A lone tryptophan, set in a strand, is the only aromatic residue at this site on a DUF1330 domain-containing protein from Pseudomonadota. Around it, helices and loops present mostly small or polar side chains. The binder is a nanobody.

Target sequence: MADLPNTNNEEIEKFKIIAQSDNDRPVLMLNLNRYRPEAEYPKGKLYKEYMTVLDQLLSEVGGEIKWRTKVHGTLVGSQNIHEAIGIWYPSHRAFLNLMSAPSSERNMLLRKEAVAHADLHRCEAD

Starting nanobody: EVQLVESGGGLVQAGGSLRLSCVASGIILSGRQMAWYRQPPGNERDWVATIIRGHTNYADSVKGRFTVSRDNAKNTLYLQMNSLEPEDTATYYCWDFESKIWGQGTLVTVSS

Structure prediction before any mutation:
Amino acid sequence: MADLPNTNNEEIEKFKIIAQSDNDRPVLMLNLNRYRPEAEYPKGKLYKEYMTVLDQLLSEVGGEIKWRTKVHGTLVGSQNIHEAIGIWYPSHRAFLNLMSAPSSERNMLLRKEAVAHADLHRCEAD
Amino acid sequence: EVQLVESGGGLVQAGGSLRLSCVASGIILSGRQMAWYRQPPGNERDWVATIIRGHTNYADSVKGRFTVSRDNAKNTLYLQMNSLEPEDTATYYCWDFESKIWGQGTLVTVSS
């Protein structure tokens, strides 16, 4: 998270406060991704390897991809996004533990190679 | 100093059961995210199971056969392993996500 461009420090601090609280409830993280040409989304080897390691990393922290969908176009707005992914976590602490999980280093390397742009939004779990 | 000590490994016949323990010192396990990993002979460590509070998650290869749990009074994490298969042969490690500490491991050998 700290290695991502355009971070919103206010939102990160809110997230950390929730993660340390006694009322740390499940969270859905909405990922809006544009992939580099080298990933050859959606069928390329790099994209597929990234998703495989991401799925492993999510399993380690108790997270789960609830849905993902290809973005065919933007009717209103100016974002250029290829894929939207809803990732559920059992707690905000579980999300933060992505950085400390054993698969984190491999996932971060693949992400750097595969993802050109990402937006990450904290959403209601249900 | 944070320490994790695994125990309960041994030799068991296929179809058998074992319960592994991971005793923690220097931390209180209650509410922490913990996991079990295993390293088969000559291979990389593989994820087995995770527990955070009451939520658990398992690798597909062990789902339905293994159960992770904890006893807060004993500050101990458990892995109950049932219907063991030769492919479950490995050194088993517990992992604490917050301190990033491994235990020393306990060897499980499943004979056919």

Every structure and outcome here is a computed prediction, with no affinity measurement behind it. Residues are numbered sequentially along each chain, not by an antibody scheme. All changes are to the binder, and each variant is compared with its parent, the best design up to that point.

## Variant 1: CDR2 and CDR3

Problem: What does H55Y/N57Q/F97L do to the starting design?

Solution: The combination is strongly disfavored by the calculation and is dropped. In the parent, His55 lies against target Trp88 and Pro90, Asn57 hydrogen-bonds to the backbone of target Ser59, and Phe97 rests on target Glu60, Asn97 and Ala101. The variant cannot be placed reliably on the target, and no single change can yet be blamed.

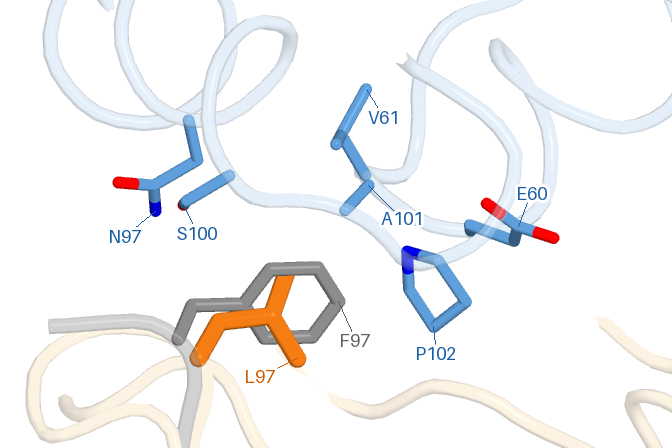
F97L is shown with the old side chain gray, the new one orange, and target residues including Glu60, Asn97 and Ala101 blue. Only one of the repeated predictions is pictured each time, with dashes for its possible hydrogen bonds; the discussion ignores those that don't recur across predictions.

## Variant 2: Glycine at 57

Problem: How does N57G, which removes a CDR2 side chain, fare?

Solution: The calculation strongly disfavors it, so Asn57 stays. Glycine cannot supply the side-chain hydrogen bond to the backbone of target Ser59, and no dependable complex emerges. Losing that bond, loosening the binder's backbone, or both may be responsible.

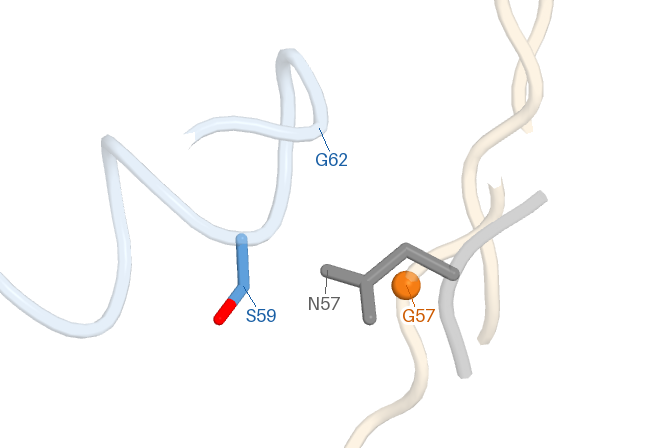
N57G is shown beside target Ser59 and Gly62.

## Variant 3: Leucine at 97

Problem: What happens with F97L alone in CDR3?

Solution: It is heavily disfavored, and the parent stands. Besides its side-chain contacts, Phe97 hydrogen-bonds through its backbone to target Ser100. With leucine, the binding arrangement becomes uncertain. Both residues are hydrophobic, so the ring's size and flat shape probably matter.

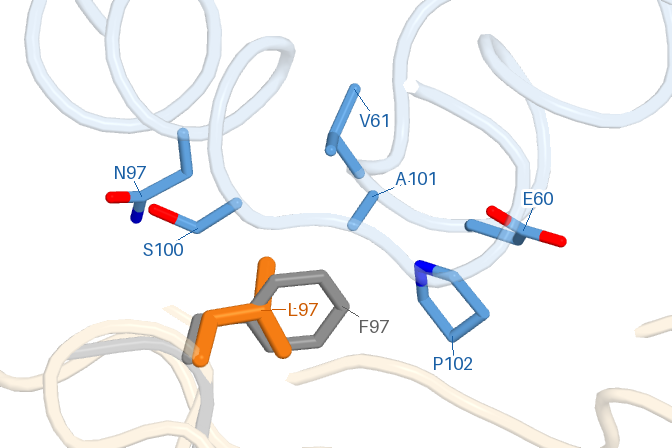
F97L appears among target Glu60, Val61, Asn97, Ser100 and Ala101.

## Variant 4: Leucine at 52

Problem: Does I52L, a swap between isomers in CDR2, make a difference?

Solution: Yes, it is favored by the calculation and becomes the parent. Both side chains touch Ala94 in a target helix, so the contacts do not explain the gain. Moving the branch point outward may let leucine fit better over alanine's methyl group.

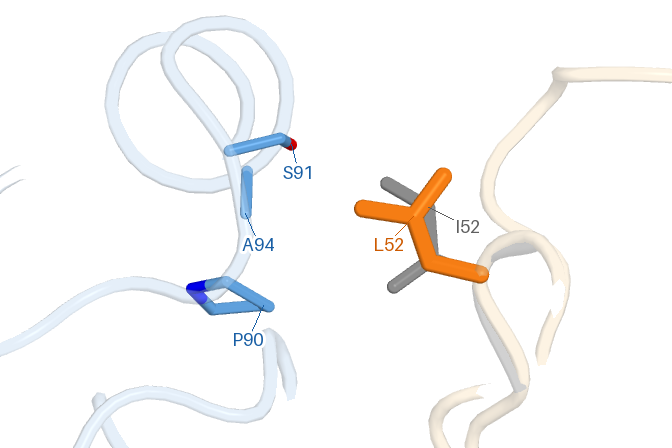
I52L is drawn with target Pro90, Ser91 and Ala94.

## Variant 5: Isoleucine at 29

Problem: What about the opposite swap in CDR1, L29I?

Solution: This change is disfavored, and the parent keeps Leu29. Neither residue makes steady contact with the target, although binder Gln33 gains packing against target Asn97. That does not account for the decline, which may reflect an indirect effect on the loop's shape.

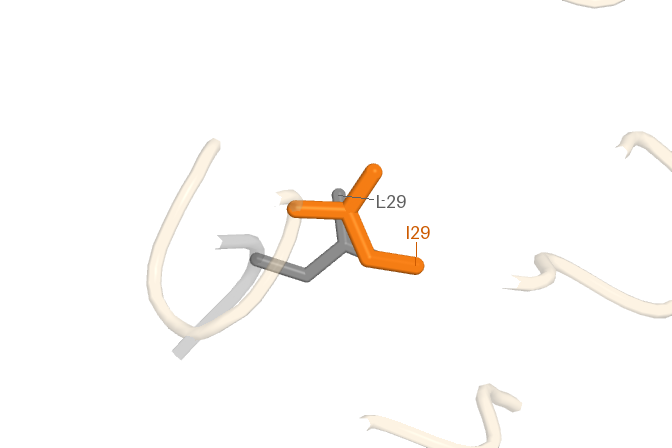
L29I is shown with no target residue near enough to draw.

## Variant 6: Asparagine at 97

Problem: How does F97N, an amide in place of a ring, compare?

Solution: The calculation strongly disfavors it, and Phe97 is retained. The new asparagine keeps the backbone hydrogen bond to target Ser100 and adds bonds to that serine and to the backbone of target Asn97. Gone, however, is the ring's packing against target Val61, Asn97 and Ala101. Polar bonds, which must compete with water, apparently cannot replace it.

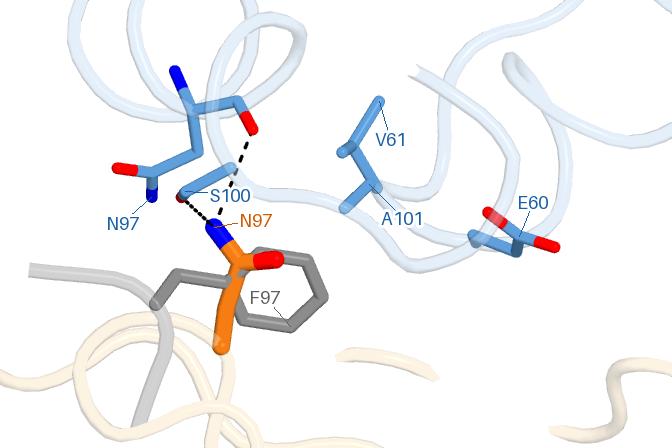
F97N appears with target Val61, Asn97, Ser100 and Ala101.

## Variant 7: Tyrosine at 50

Problem: What follows from T50Y in CDR2?

Solution: It is disfavored by a wide margin and set aside. The parent's Thr50 nestles against target Glu60 and hydrogen-bonds to its backbone, whereas the variant has no trustworthy placement. Tyrosine also carries a hydroxyl, but at the end of a bulky ring, probably too far out to make the same bond.

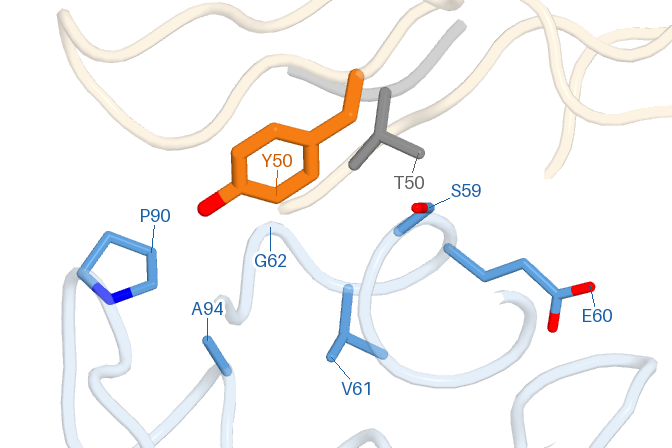
T50Y is shown near target Ser59, Glu60, Val61 and Gly62.

## Variant 8: A pair of tyrosines

Problem: What is the effect of T50Y/N57Y?

Solution: The pair is strongly disfavored, leaving the parent in place. It replaces the side chains that hydrogen-bond to the target backbone at Glu60 and Ser59, and no clear binding mode is predicted. Since T50Y alone is already costly, this says little about tyrosine at 57.

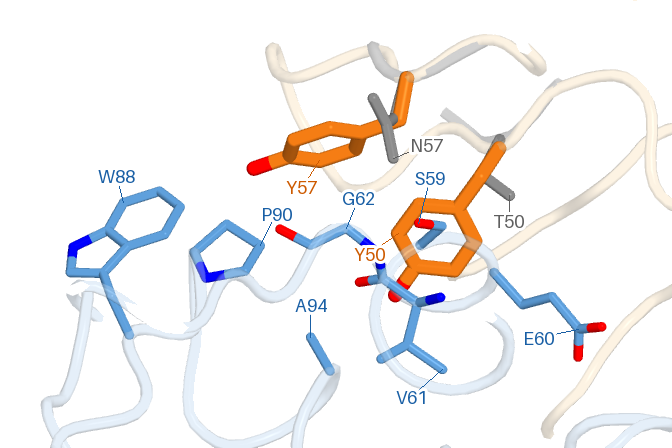
T50Y/N57Y is laid onto the parent's pose, with target Ser59, Glu60, Trp88 and Pro90.

## Variant 9: Leucine at 50

Problem: How does the aliphatic change T50L fare?

Solution: The calculation disfavors it sharply, and Thr50 stays. Leucine is larger than threonine and has no hydroxyl to offer the backbone of target Glu60. The modelled complex is too uncertain to separate crowding from the missing bond.

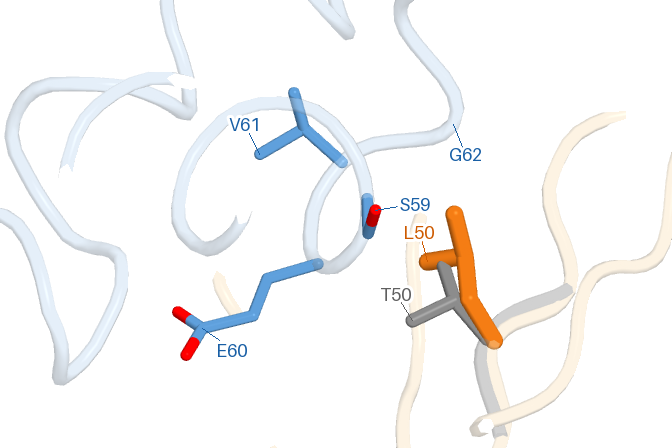
T50L is overlaid on the parent's pose beside target Ser59 through Gly62.

## Variant 10: Arginine at 50

Problem: What does a positive charge, introduced by T50R, do?

Solution: It too is strongly disfavored and discarded. Arginine might seem a natural partner for target Glu60, but threonine's hydrogen bond goes to that residue's backbone, and the variant finds no reliable fit. Together, the replacements at 50 suggest a tight space suited to a short hydrogen-bonding side chain.

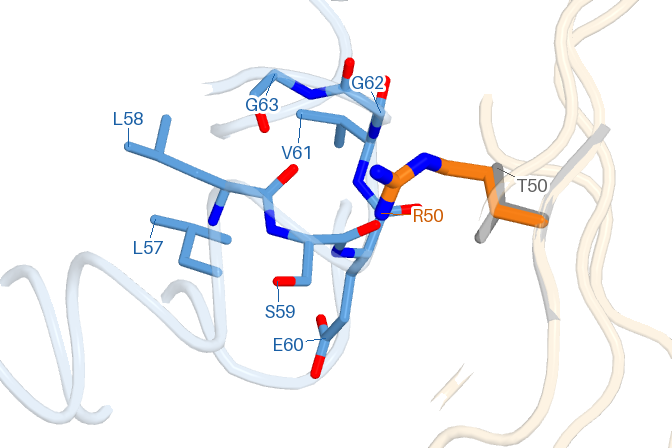
T50R is placed on the parent's pose alongside target Leu57 through Gly63.

## Variant 11: Leucine at 100

Problem: How does the design respond to K100L in CDR3?

Solution: The change is heavily disfavored by the calculation, so the binder keeps Lys100. That lysine leans on target Ser100, and with leucine the interface cannot be modelled with confidence. So modest a contact hardly explains the result; lysine's charge or its influence on the loop may contribute.

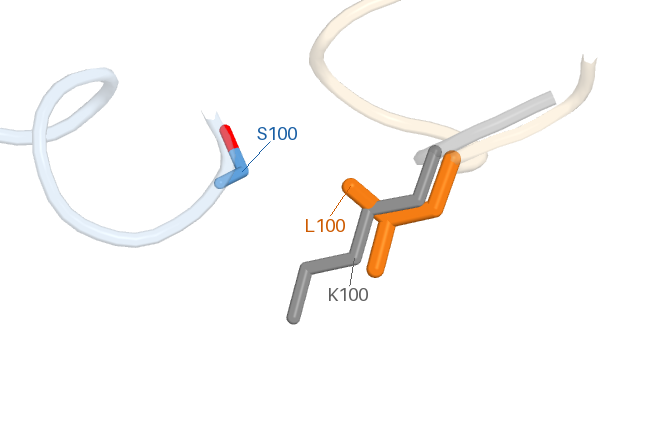
The binder's K100L is shown next to target Ser100.

## Variant 12: Positions 32 and 55

Problem: What comes of R32L/H55F, which makes CDR1 and CDR2 more hydrophobic?

Solution: The calculation favors the pair, and both changes are carried forward. Leu32, like the arginine before it, only grazes target Arg93. Where this parent's His55 touches just Pro90 on the target, Phe55 covers Gly62, Trp88 and Pro90, a patch that plausibly suits a nonpolar ring. Elsewhere, binder Trp95 gains a hydrogen bond to the backbone of target Ser100, and Phe97 gains packing against that serine. The contacts point toward Phe55, but neither change is tested alone.

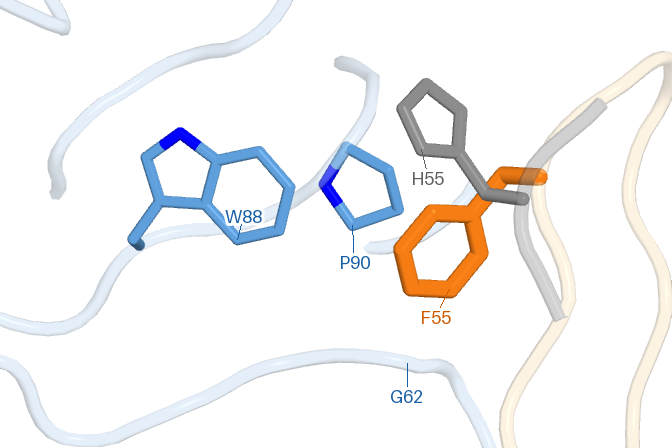
H55F is drawn with target Gly62, Trp88 and Pro90.

## Variant 13: CDR1 and CDR3

Problem: How does G31E/Q33L/F97Y compare with the new parent?

Solution: It is strongly disfavored, and none of it is kept. In the parent, Gly31 brushes target Arg93, while Gln33 hydrogen-bonds to target Asn97 and the backbone of target Val61. Leucine's side chain cannot make those bonds, and tyrosine adds a hydroxyl to a well-surrounded ring. With the variant's placement unresolved, any of the changes could be responsible.

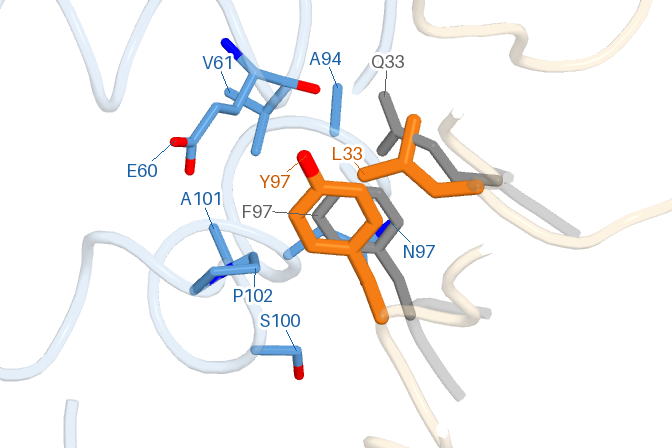
F97Y and Q33L are laid onto the parent's pose, with target Val61, Asn97, Ser100 and Ala101.

## Variant 14: Exchanging rings

Problem: What happens when F55Y/F97W enlarges two aromatic side chains?

Solution: The calculation disfavors this by a large margin, and both phenylalanines remain. Phe55 covers the patch around target Trp88, and Phe97 sits among target Val61, Asn97, Ser100 and Ala101. The variant yields no convincing complex. Extra bulk or polarity may fit poorly at either position.

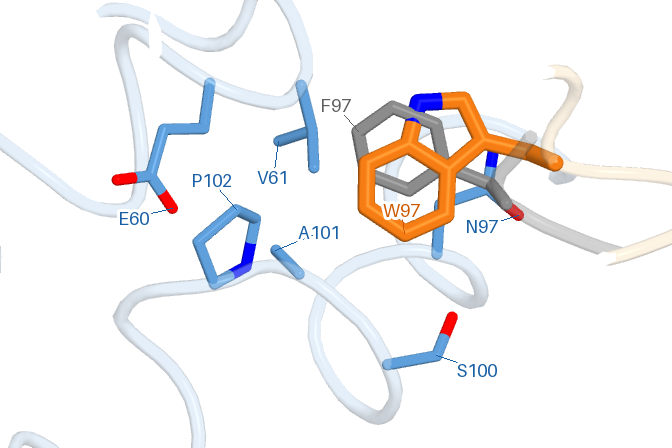
F97W appears among target Val61, Asn97, Ser100, Ala101 and Pro102.

## Variant 15: Positions 32, 95 and 97

Problem: What is the result of L32D/W95L/F97V?

Solution: Strongly disfavored, this variant is dropped. It puts an acid near target Arg93 and removes both the Trp95 ring from target Pro102 and the Phe97 ring from beside target Ala101. No reliable arrangement is predicted. Lost aromatic surface is a plausible cause, though the aspartate may also play a part.

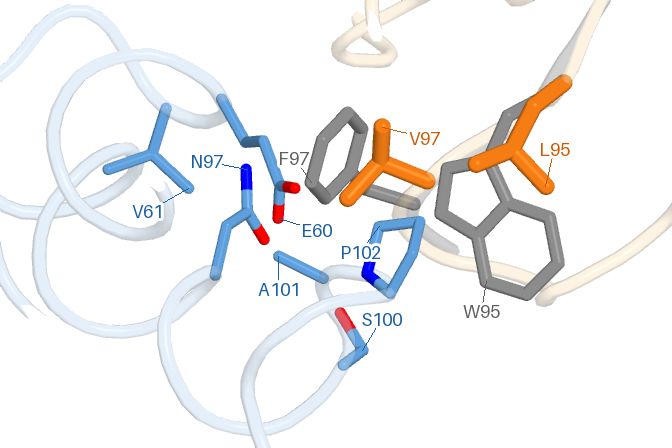
F97V and W95L are shown with target Asn97, Ser100, Ala101 and Pro102.

## Variant 16: Positions 31 and 52

Problem: How does G31E/L52F fare?

Solution: The calculation heavily disfavors it, and the parent is unchanged. Gly31 lies at the edge of target Arg93 and Leu52 against target Ala94, but the variant's pose is too doubtful to show whether a salt bridge forms. Phenylalanine may crowd the helix, or the loop may need glycine's flexibility.

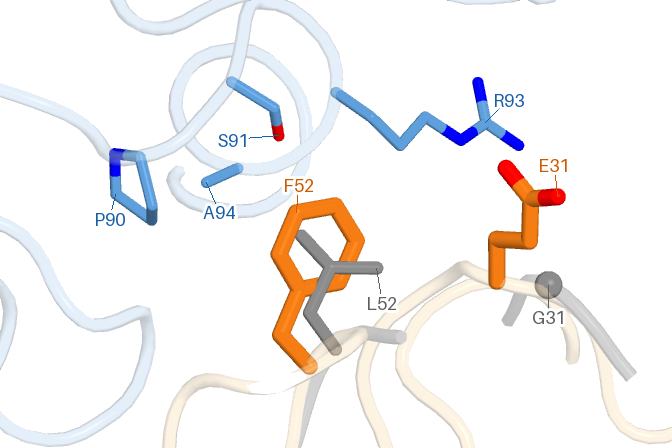
L52F and G31E are drawn with target Pro90, Ser91, Arg93 and Ala94.

## Variant 17: Positions 29, 53 and 57

Problem: What does L29I/R53N/N57K do?

Solution: It is favored by the calculation and becomes the parent. Binder positions 29 and 53 make no lasting target contact before or after. Position 57 gives up its hydrogen bond to the backbone of target Ser59, as lysine lies along target Gly62 and bonds to the backbone of target Gly63. Glycines leave the main chain accessible, which may suit a long side chain tipped with a donor. Credit still belongs to the combination, which includes a change, L29I, disfavored alone in an earlier parent.

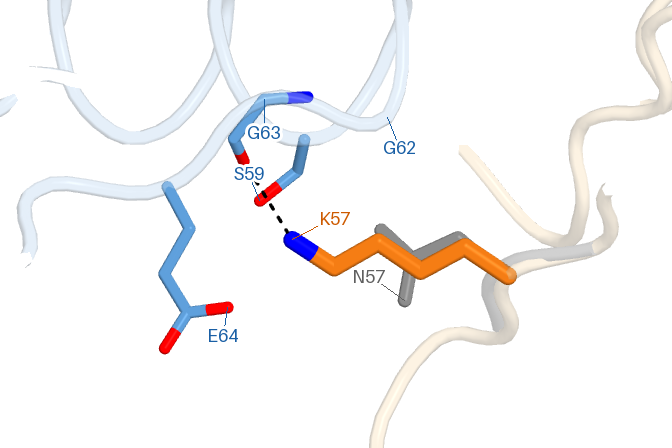
N57K is shown beside target Ser59, Gly62, Gly63 and Glu64.

## Variant 18: Isoleucine at 95

Problem: What is the effect of W95I in CDR3?

Solution: The calculation strongly disfavors it, so Trp95 stays. Isoleucine still touches target Pro102 but lacks the indole NH to bond with the backbone of target Ser100. Binder Phe97 also picks up target Pro102, while losing its packing with Val61 and Asn97 and its backbone bond to Ser100. New contacts from binder Gln33 to target Glu60 and Asn97 do not compensate. Tryptophan probably helps position Phe97 as well as gripping the target itself.

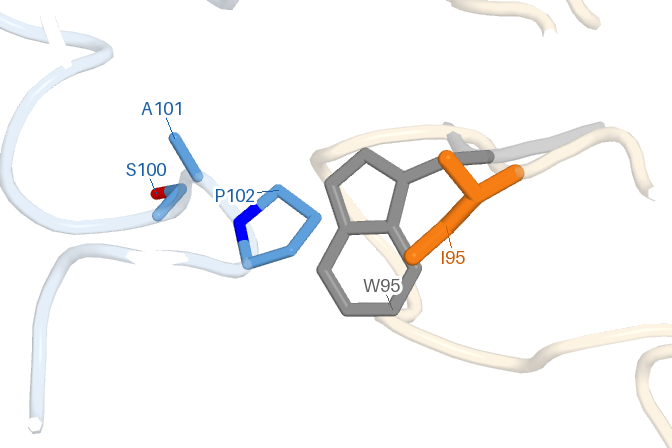
W95I appears with target Ser100, Ala101 and Pro102.

## What this target wants

The best design is variant 17, which carries L29I/R32L/I52L/R53N/H55F/N57K. The calculation strongly favors it over the start and predicts its interface with confidence.

Final nanobody: EVQLVESGGGLVQAGGSLRLSCVASGIIISGLQMAWYRQPPGNERDWVATILNGFTKYADSVKGRFTVSRDNAKNTLYLQMNSLEPEDTATYYCWDFESKIWGQGTLVTVSS

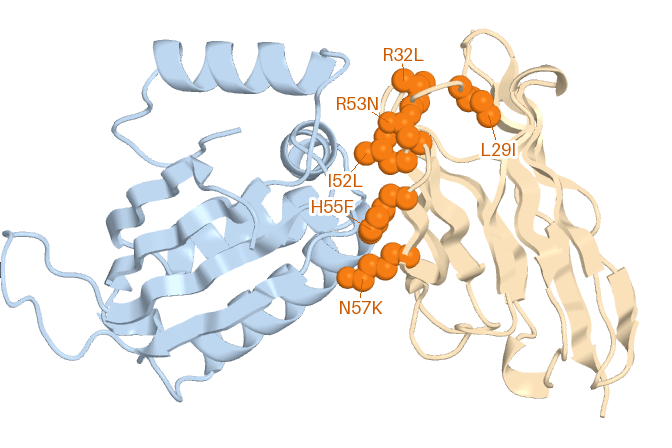
The whole final complex is shown with the target pale blue, the binder pale orange, and side chains that differ from the start as orange spheres.

The predictions favor an aromatic core in CDR3, with Trp95 against target Pro102 and Phe97 among target Val61, Asn97, Ser100 and Ala101, flanked by binder Lys100. Framework residues Tyr37, Trp47 and Trp102, never varied, add contacts around target Ser59, Glu60 and Pro102.

They also favor side chains that hydrogen-bond to the target's backbone: Thr50 to Glu60, Gln33 to Val61, and Lys57 to Gly63. Leucine at 52 is preferred to isoleucine over target Ala94, and Phe55 appears to suit target Trp88 and Pro90. The evidence for Gln33, Phe55 and Lys57 comes only from combined changes.

For predicted binding, the changes to avoid are a larger residue at binder position 50, glycine at 57, leucine at 100, and loss of the ring at 95 or 97, even in exchange for extra hydrogen bonds.